Target, a VCBS repeat-containing protein from a Flavobacteriaceae bacterium: MRKLFTLLLIPVSFFSQDIEITQPDFRDVELANKHSDIIKIYAWYDSLGKNTLIMTADRNCGDMRDEYCDLRAYHYTGKNKLLWDIKDYAEDQYGMFLNDIEFSDVDSDGIVEISILYQLGADDIYSVKLIMHENGKKYAIRGKTGFDYRDRCVYDYDMFGRNSFEYAKNSFRNHALGLFSDAYNCYSD

Starting binder, a nanobody (VHH): QVQLVESGGGLVQAGGSLRLSCAVSGRIFSNAALGWFRQAPGKEREFVATIRWGRGKTLYADSVKGRFTISRDTAKNMVFLQMNSLKIEDTALYYCAVASPRFNFLTPDPEAYDYWGQGTQVTVSS

Computed backbone of the complex, before any changes:
Amino acid sequence: MRKLFTLLLIPVSFFSQDIEITQPDFRDVELANKHSDIIKIYAWYDSLGKNTLIMTADRNCGDMRDEYCDLRAYHYTGKNKLLWDIKDYAEDQYGMFLNDIEFSDVDSDGIVEISILYQLGADDIYSVKLIMHENGKKYAIRGKTGFDYRDRCVYDYDMFGRNSFEYAKNSFRNHALGLFSDAYNCYSD
Amino acid sequence: QVQLVESGGGLVQAGGSLRLSCAVSGRIFSNAALGWFRQAPGKEREFVATIRWGRGKTLYADSVKGRFTISRDTAKNMVFLQMNSLKIEDTALYYCAVASPRFNFLTPDPEAYDYWGQGTQVTVSS
């Protein structure tokens, strides 16, 4: 008997030279024992050595299977050293939805950038975020997208606030803005 | 959890009309898409129409354009399919479905729809 577990998985892209991103079963990952509510695990080797990204989320706040109450990510490298983590929380009336996880090496330094794209809510005009991490440094784009009551696109973002792309490499800034625009710019619809 | 219950199916003569209803329980975000699909015996599930919950933007299969109209009532949490000029080939089990809001576009692809009703039978006779 064949059981199909069709989780709506965000596609794993392979952009770096020979760096391969895998999605191991979390029962095969020792670090998974430190976490509950795991939704995704990614693994790769790069210039930092072995890397494991563990994503967790609480689903007990909404009516849809991919609606999250919180979203967390933990990046381990080397000897299972936590390099960075993120967490974010749905507001009382809104769920979170994970739009994309993208892996890149746009500066060709052999260290993978991880970009996590997610939305807070899905009603009319809602908040969206891109969080990029590379080698322990965090960069963020925070914005709004959607349509107002007259069906007019609202698209706005800030990439120069807290955890700014202002002093990031141009390759990081350009890549992140491209990803963000592709995902959320409703003027392109 | 989102749940969907279709109703309004039945037997109708070719050229006739029928109105399907879909009652939706649970929270539906305004950017979510709700759609109608159909499946005849021995055939794959076929896209019919979809509507964005909040804005009411629609997309139709070519085979039903001009004959079918999808609509919704957000206050009653309902989606409707008005079927006019019915043909024998419209005979099928009709399903209501909801796509995840993480898909920011209307799509005919059933893989984008996470929740499905049990269906309501439409039979068109000559």

The site was rich in acidic residues. The binder's CDR1 lay against target D63, E67, D123 and D124, and shared a hydrophobic patch (target M64, F97 and A122) with CDR3. CDR2 reached target F147 and D151, while CDR3 also met target R65, D66 and Y126.

Every structure and outcome here was computed, with no binding experiment behind it. Numbering runs sequentially along each chain, without an antibody scheme. Mutations are always in the binder, and each round was compared with the baseline, the best design up to that point.

## Round 1: F29→W, N104→V, F105→R

Together, F29→W, N104→V and F105→R improved on the starting design in predicted binding. The larger ring of W29 kept target E67, F97, A122 and D123, gave up M64, and reached Y94 and G95. Binder N104 had hydrogen-bonded to target Y126, whereas valine packed against target Y184 and C186. Binder F105 had made no lasting contact, but arginine lay against target C186.

Binder R52 also gained a salt bridge to target D151. Broader packing plausibly helped, though no single mutation could be credited. All three entered the baseline.

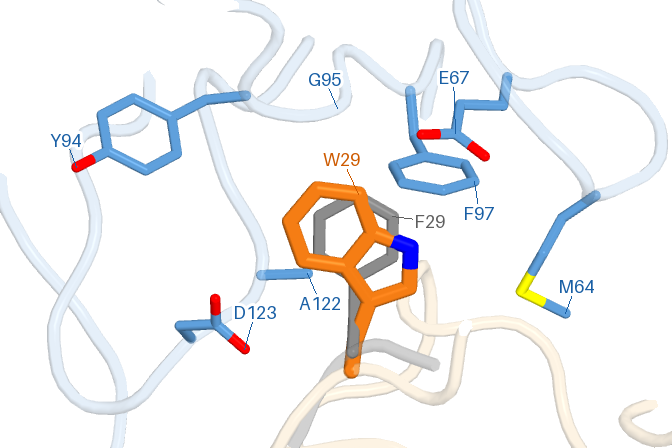
F29→W beside target M64, Y94, F97 and D123, with the old side chain gray, the new one orange and target residues blue. Dashes in these pictures mark polar contacts in a single prediction; the text counts only contacts that most of the models share.

## Round 2: R55→L

When R55→L was introduced, predicted binding stayed about the same. In CDR2, leucine kept the arginine's packing against target Y149 and D151 but could not form its salt bridge to target D124. That bridge apparently contributed little on balance, as often happens when an ion pair must compete with water. The baseline kept R55.

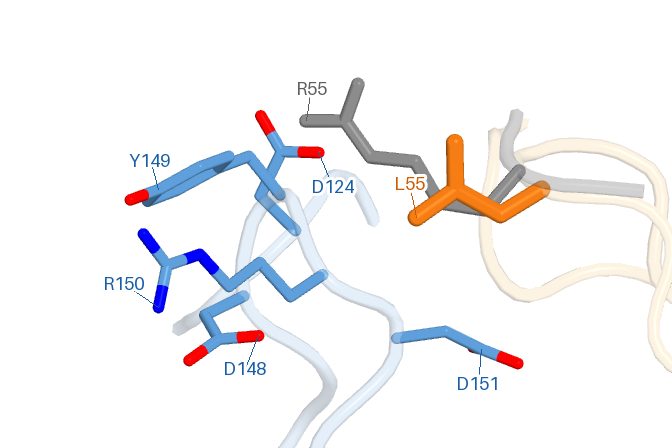
R55→L with target D124, Y149 and D151.

## Round 3: N31→V, R102→T, R105→F

The combination N31→V, R102→T and R105→F pushed predicted binding sharply downward, and the binder could no longer be placed reliably. In the baseline, binder N31 had hydrogen-bonded to the backbone of target A122 and D124, R102 had paired with target D66, and R105 had rested on target C186.

Valine has no polar side chain, and the other mutations removed positive charges facing an acidic protein. Either loss could have mattered, but there were no trustworthy new contacts to examine. The variant was dropped.

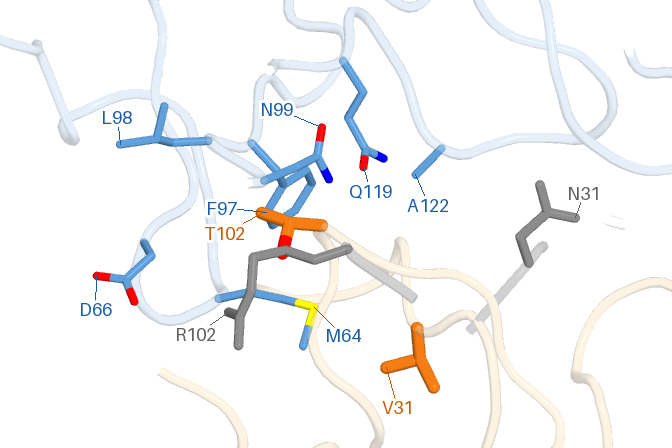
N31→V and R102→T, with the variant laid onto the earlier design's pose, near target D66, F97, N99 and A122.

## Round 4: W29→Y, S30→G, V104→N

W29→Y, S30→G and V104→N left modelled binding essentially level with the baseline. Y29 preserved much of the tryptophan's packing and added hydrogen bonds to target E67 and the backbone of G95. G30 kept a backbone bond to target D123 but lost the serine's side-chain bonds. N104 traded packing on target Y184 and C186 for a bond to the backbone of A183. Gains and losses may have cancelled, and the baseline stood.

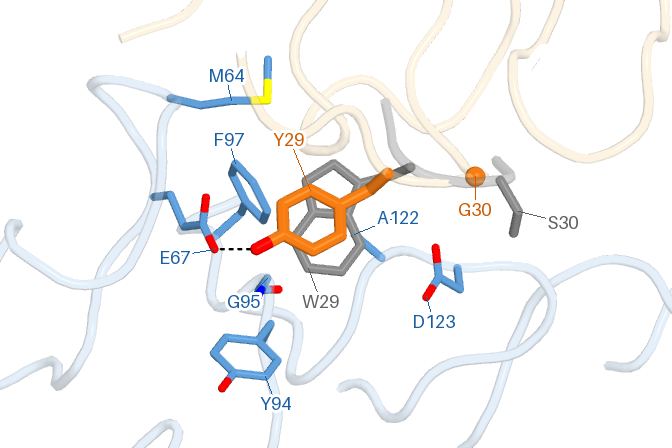
W29→Y and S30→G with target E67, Y94, G95, F97 and D123.

## Round 5: R27→N, R102→S, Y115→R

With R27→N, R102→S and Y115→R in the binder, predicted binding weakened greatly. N27 hydrogen-bonded to target D63 but lost the salt bridge to D123. S102 reduced the salt bridge with target D66 to a hydrogen bond. Binder Y115 had packed on target M64 and R65 and bonded to that loop's backbone, while arginine only grazed it.

The losses were spread over CDR1 and CDR3, so their shares were unclear. None of the mutations was kept.

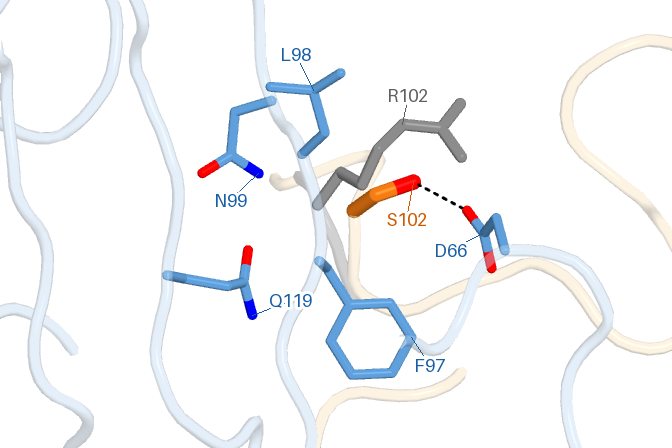
R102→S with target D66, F97 and N99.

## Round 6: N31→F

On its own, N31→F drove predicted binding far down and left no dependable pose. The asparagine had fitted against target A122 and Y126 while bonding to the backbone of A122 and D124. Phenylalanine is bulkier, and its ring cannot make those bonds. This position in CDR1 probably needed a compact polar side chain, a reading that also fitted the valine of round 3. N31 stayed.

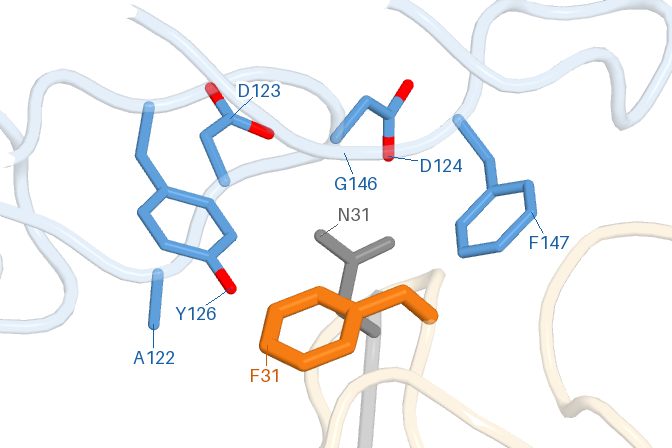
N31→F with target A122, D123, D124 and Y126.

## Round 7: R55→D, P101→I

R55→D with P101→I was a large predicted regression, again without a credible pose. Aspartate put a negative charge where arginine had met target D124 and D151, inviting repulsion. Binder P101 had sat on target M64, F97 and A122. Isoleucine is also hydrophobic, but it has a different shape and lacks proline's restraint on the backbone. Either mutation could have been responsible, and both were discarded.

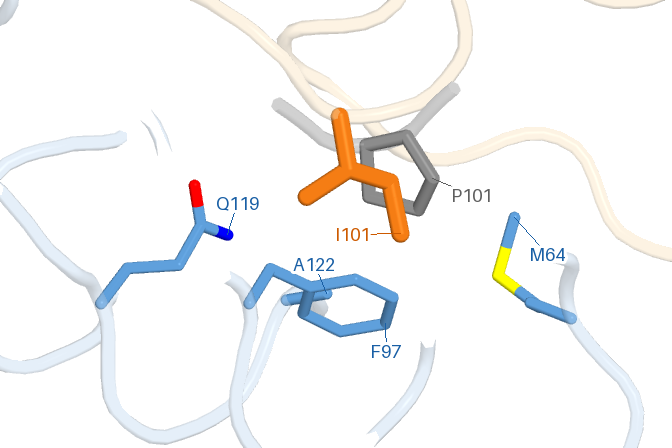
P101→I with target M64, F97 and A122.

## Round 8: R55→G

Once R55→G was introduced, binding was predicted to improve. Glycine gave up the salt bridge to target D124 and merely brushed target D148, Y149 and D151. Around it, however, binder G56 gained a backbone hydrogen bond to target D151, R52 a salt bridge to target D189, and N31 a bond to the backbone of target F147.

Removing a long side chain may have let CDR2 settle differently, which the leucine of round 2 would not have allowed. G55 joined the baseline.

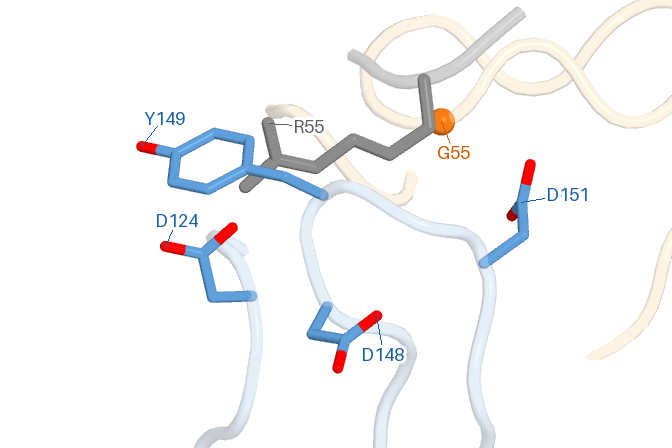
R55→G with target D124, D148, Y149 and D151.

## Round 9: R27→P, V104→Y, Y115→F

R27→P, V104→Y and Y115→F sent predicted binding steeply downward. Proline lost the arginine's links to target D63, Q93 and D123. Valine had packed against target F147 and Y184, whereas the bulkier Y104 lay on target N99 and A183. F115 still touched target M64 but, lacking a hydroxyl, lost the bond to the backbone of R65.

The whole binder shifted, so some of these differences may have followed from the move. The baseline was retained.

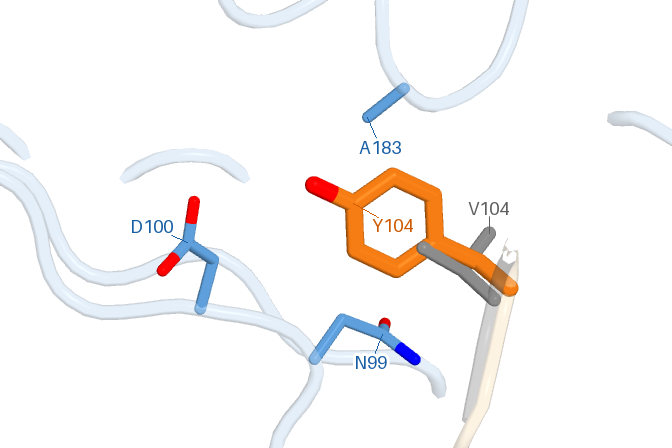
V104→Y, with the old binder laid onto the new pose, near target N99, D100 and A183.

## Round 10: G55→P

G55→P made no real difference to predicted binding. Proline packed on target D151, which glycine had only skimmed, while binder G56 and K57 lost their backbone bonds to it. Those bonds were therefore unlikely to be the whole explanation for round 8. Since a rigid residue did as well as a flexible one, compactness may have mattered more than flexibility. G55 remained.

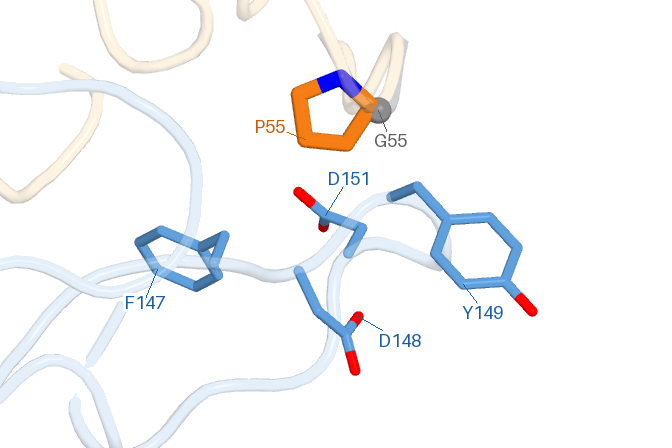
G55→P with target F147, D148, Y149 and D151.

## Round 11: S30→R, T107→R

Adding S30→R and T107→R strengthened predicted binding. Serine had reached only target D123 and D124. R30 kept the backbone bond to D123, formed a salt bridge with D124, and extended to bond with the backbone of target F147 and D148 and pack on Y149. A long, positive hydrogen-bond donor suited this acidic stretch, although binder V2 and R27 lost backbone bonds to target D63.

Neither residue at binder position 107 made steady contact. The contacts thus pointed to R30, but the extra charge of R107 might have helped from a distance. Both were carried forward.

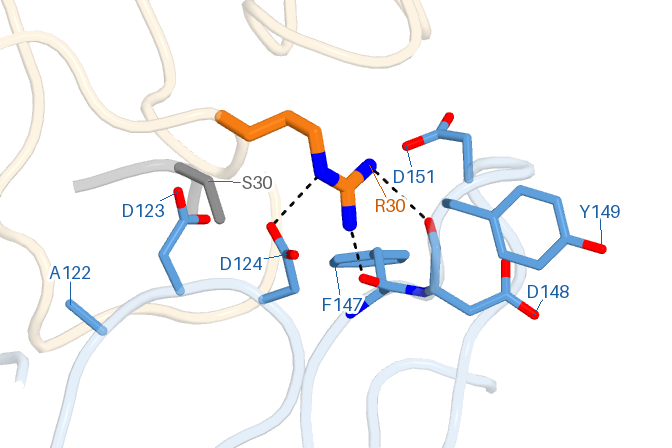
S30→R with target D123, D124, F147, D148 and Y149.

## Round 12: R52→E, R105→Y, Y115→N

R52→E, R105→Y and Y115→N lowered predicted binding by a wide margin. E52 still packed on target F147, but the charge reversal removed the salt bridge to target D151. Binder R105 had bonded to the backbone of target D182 and N185 and lain along C186 and D189, whereas tyrosine only packed on D182 and A183. N115 lost the bond to the backbone of target R65.

The pose moved, and binder W29 and R30 lost contacts with target D123. A more negative binder probably suited this surface poorly, though charge was not tested separately. The variant was set aside.

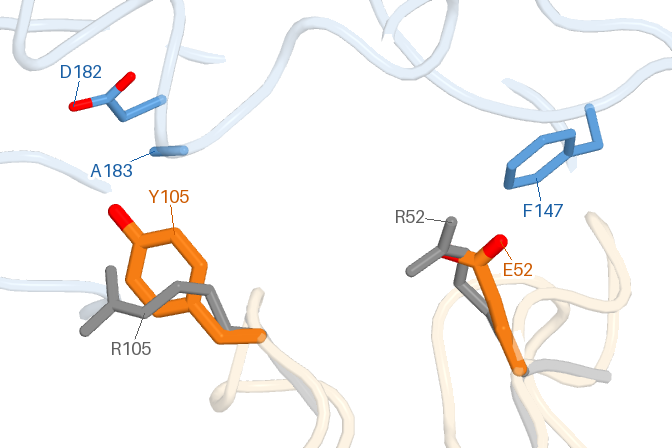
R105→Y and R52→E, with the old binder laid onto the new pose, near target F147, D182 and A183.

## Round 13: W29→F, V104→N

W29→F with V104→N, both returns to starting residues, fell far below the baseline in predicted binding. F29 held target M64 and A122 but exchanged D123 for Y94. N104 regained its hydrogen bond to target Y126 and kept Y184, but lost the valine's packing on F147 and C186.

Asparagine had been tolerated alongside other mutations in round 4, so it could not simply be blamed. The smaller ring at position 29 or the altered surroundings may have mattered. W29 and V104 stayed.

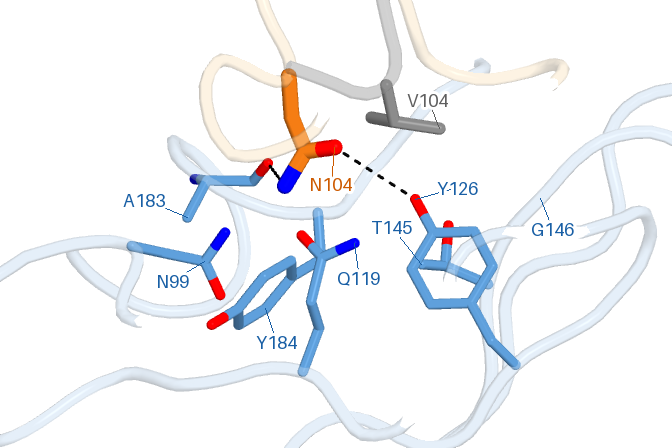
V104→N with target Y126, T145 and Y184.

## Round 14: R102→E

When R102→E alone was introduced, predicted binding became much weaker. Glutamate kept the packing on target F97 and the backbone bond to N99, but lost L98. Binder W29, N31 and R105 each lost a contact too.

In this baseline R102 had no salt bridge to target D66, so a broken ion pair was not the explanation. More likely, the charge reversal was unwelcome on an acidic surface, and the arginine's reach also counted. R102 was kept.

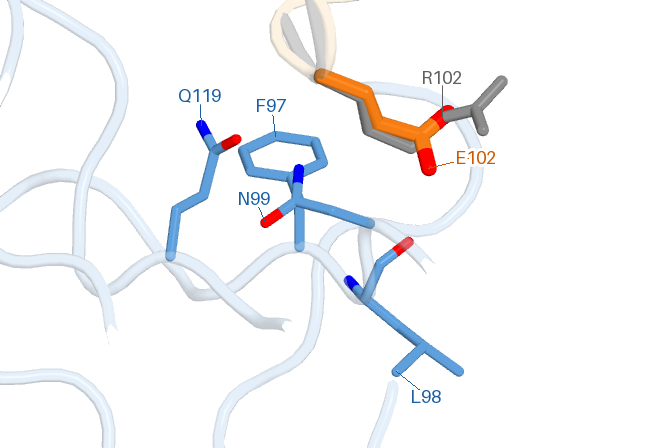
R102→E with target F97, L98 and N99.

## Round 15: G55→A, R102→N

G55→A and R102→N pushed predicted binding a long way down. Where glycine had scarcely met target D151, A55 packed on target F147 and made a backbone bond to D124. N102 kept target F97 and N99 but lost L98, and binder W29, R30 and N31 all lost contacts with target D123.

Every variant lacking R102 had fared badly, making its loss the likelier cause, though alanine was never tested alone. Neither mutation was adopted.

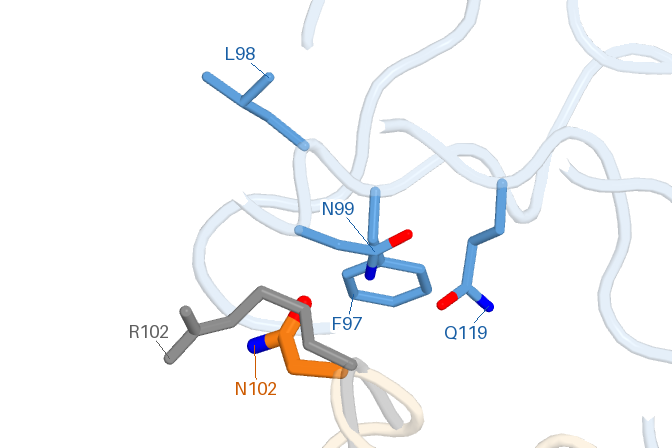
R102→N with target F97, L98 and N99.

## What the target wants from a binder

The best design came from round 11 and carried F29→W, S30→R, R55→G, N104→V, F105→R and T107→R. It had a confidently modelled interface and was predicted to bind far better than the start.

Final binder: QVQLVESGGGLVQAGGSLRLSCAVSGRIWRNAALGWFRQAPGKEREFVATIRWGGGKTLYADSVKGRFTISRDTAKNMVFLQMNSLKIEDTALYYCAVASPRFVRLRPDPEAYDYWGQGTQVTVSS

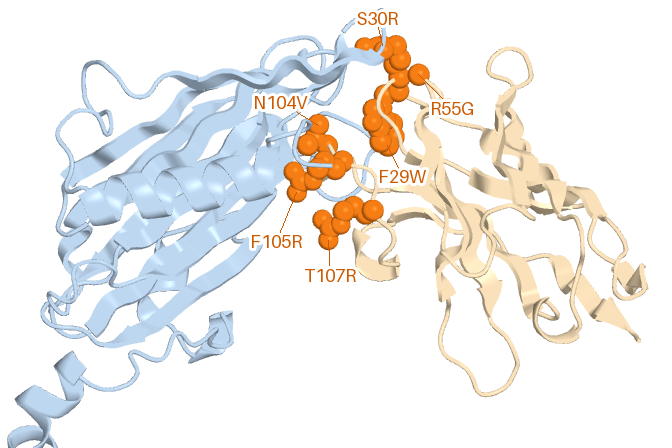
The whole final complex, with the target pale blue, the binder pale orange and side chains that differ from the start as orange spheres.

The predictions favored positive charge and hydrogen-bond donors facing the target's acidic loops. Binder R27 paired with target D63 and E67, R30 with target D124, and R52 with target D151, while R105 bonded to the backbone of target D182 and N185. The clearest single-mutation evidence supported the small, polar N31 beside target D123 and D124, and the long, positive R102 across target F97 and L98.

They also favored a large aromatic at binder position 29 and proline at 101 over the patch around target M64, valine at 104 against target F147, Y184 and C186, and tyrosine at 115 bonding to the backbone of target R65. These preferences were less certain, since they came from combined mutations. Position 55 did best with glycine or proline.

The changes to avoid, on these predictions, were hydrophobic residues at binder position 31, replacement of R102, and new acidic side chains at 52, 55 or 102.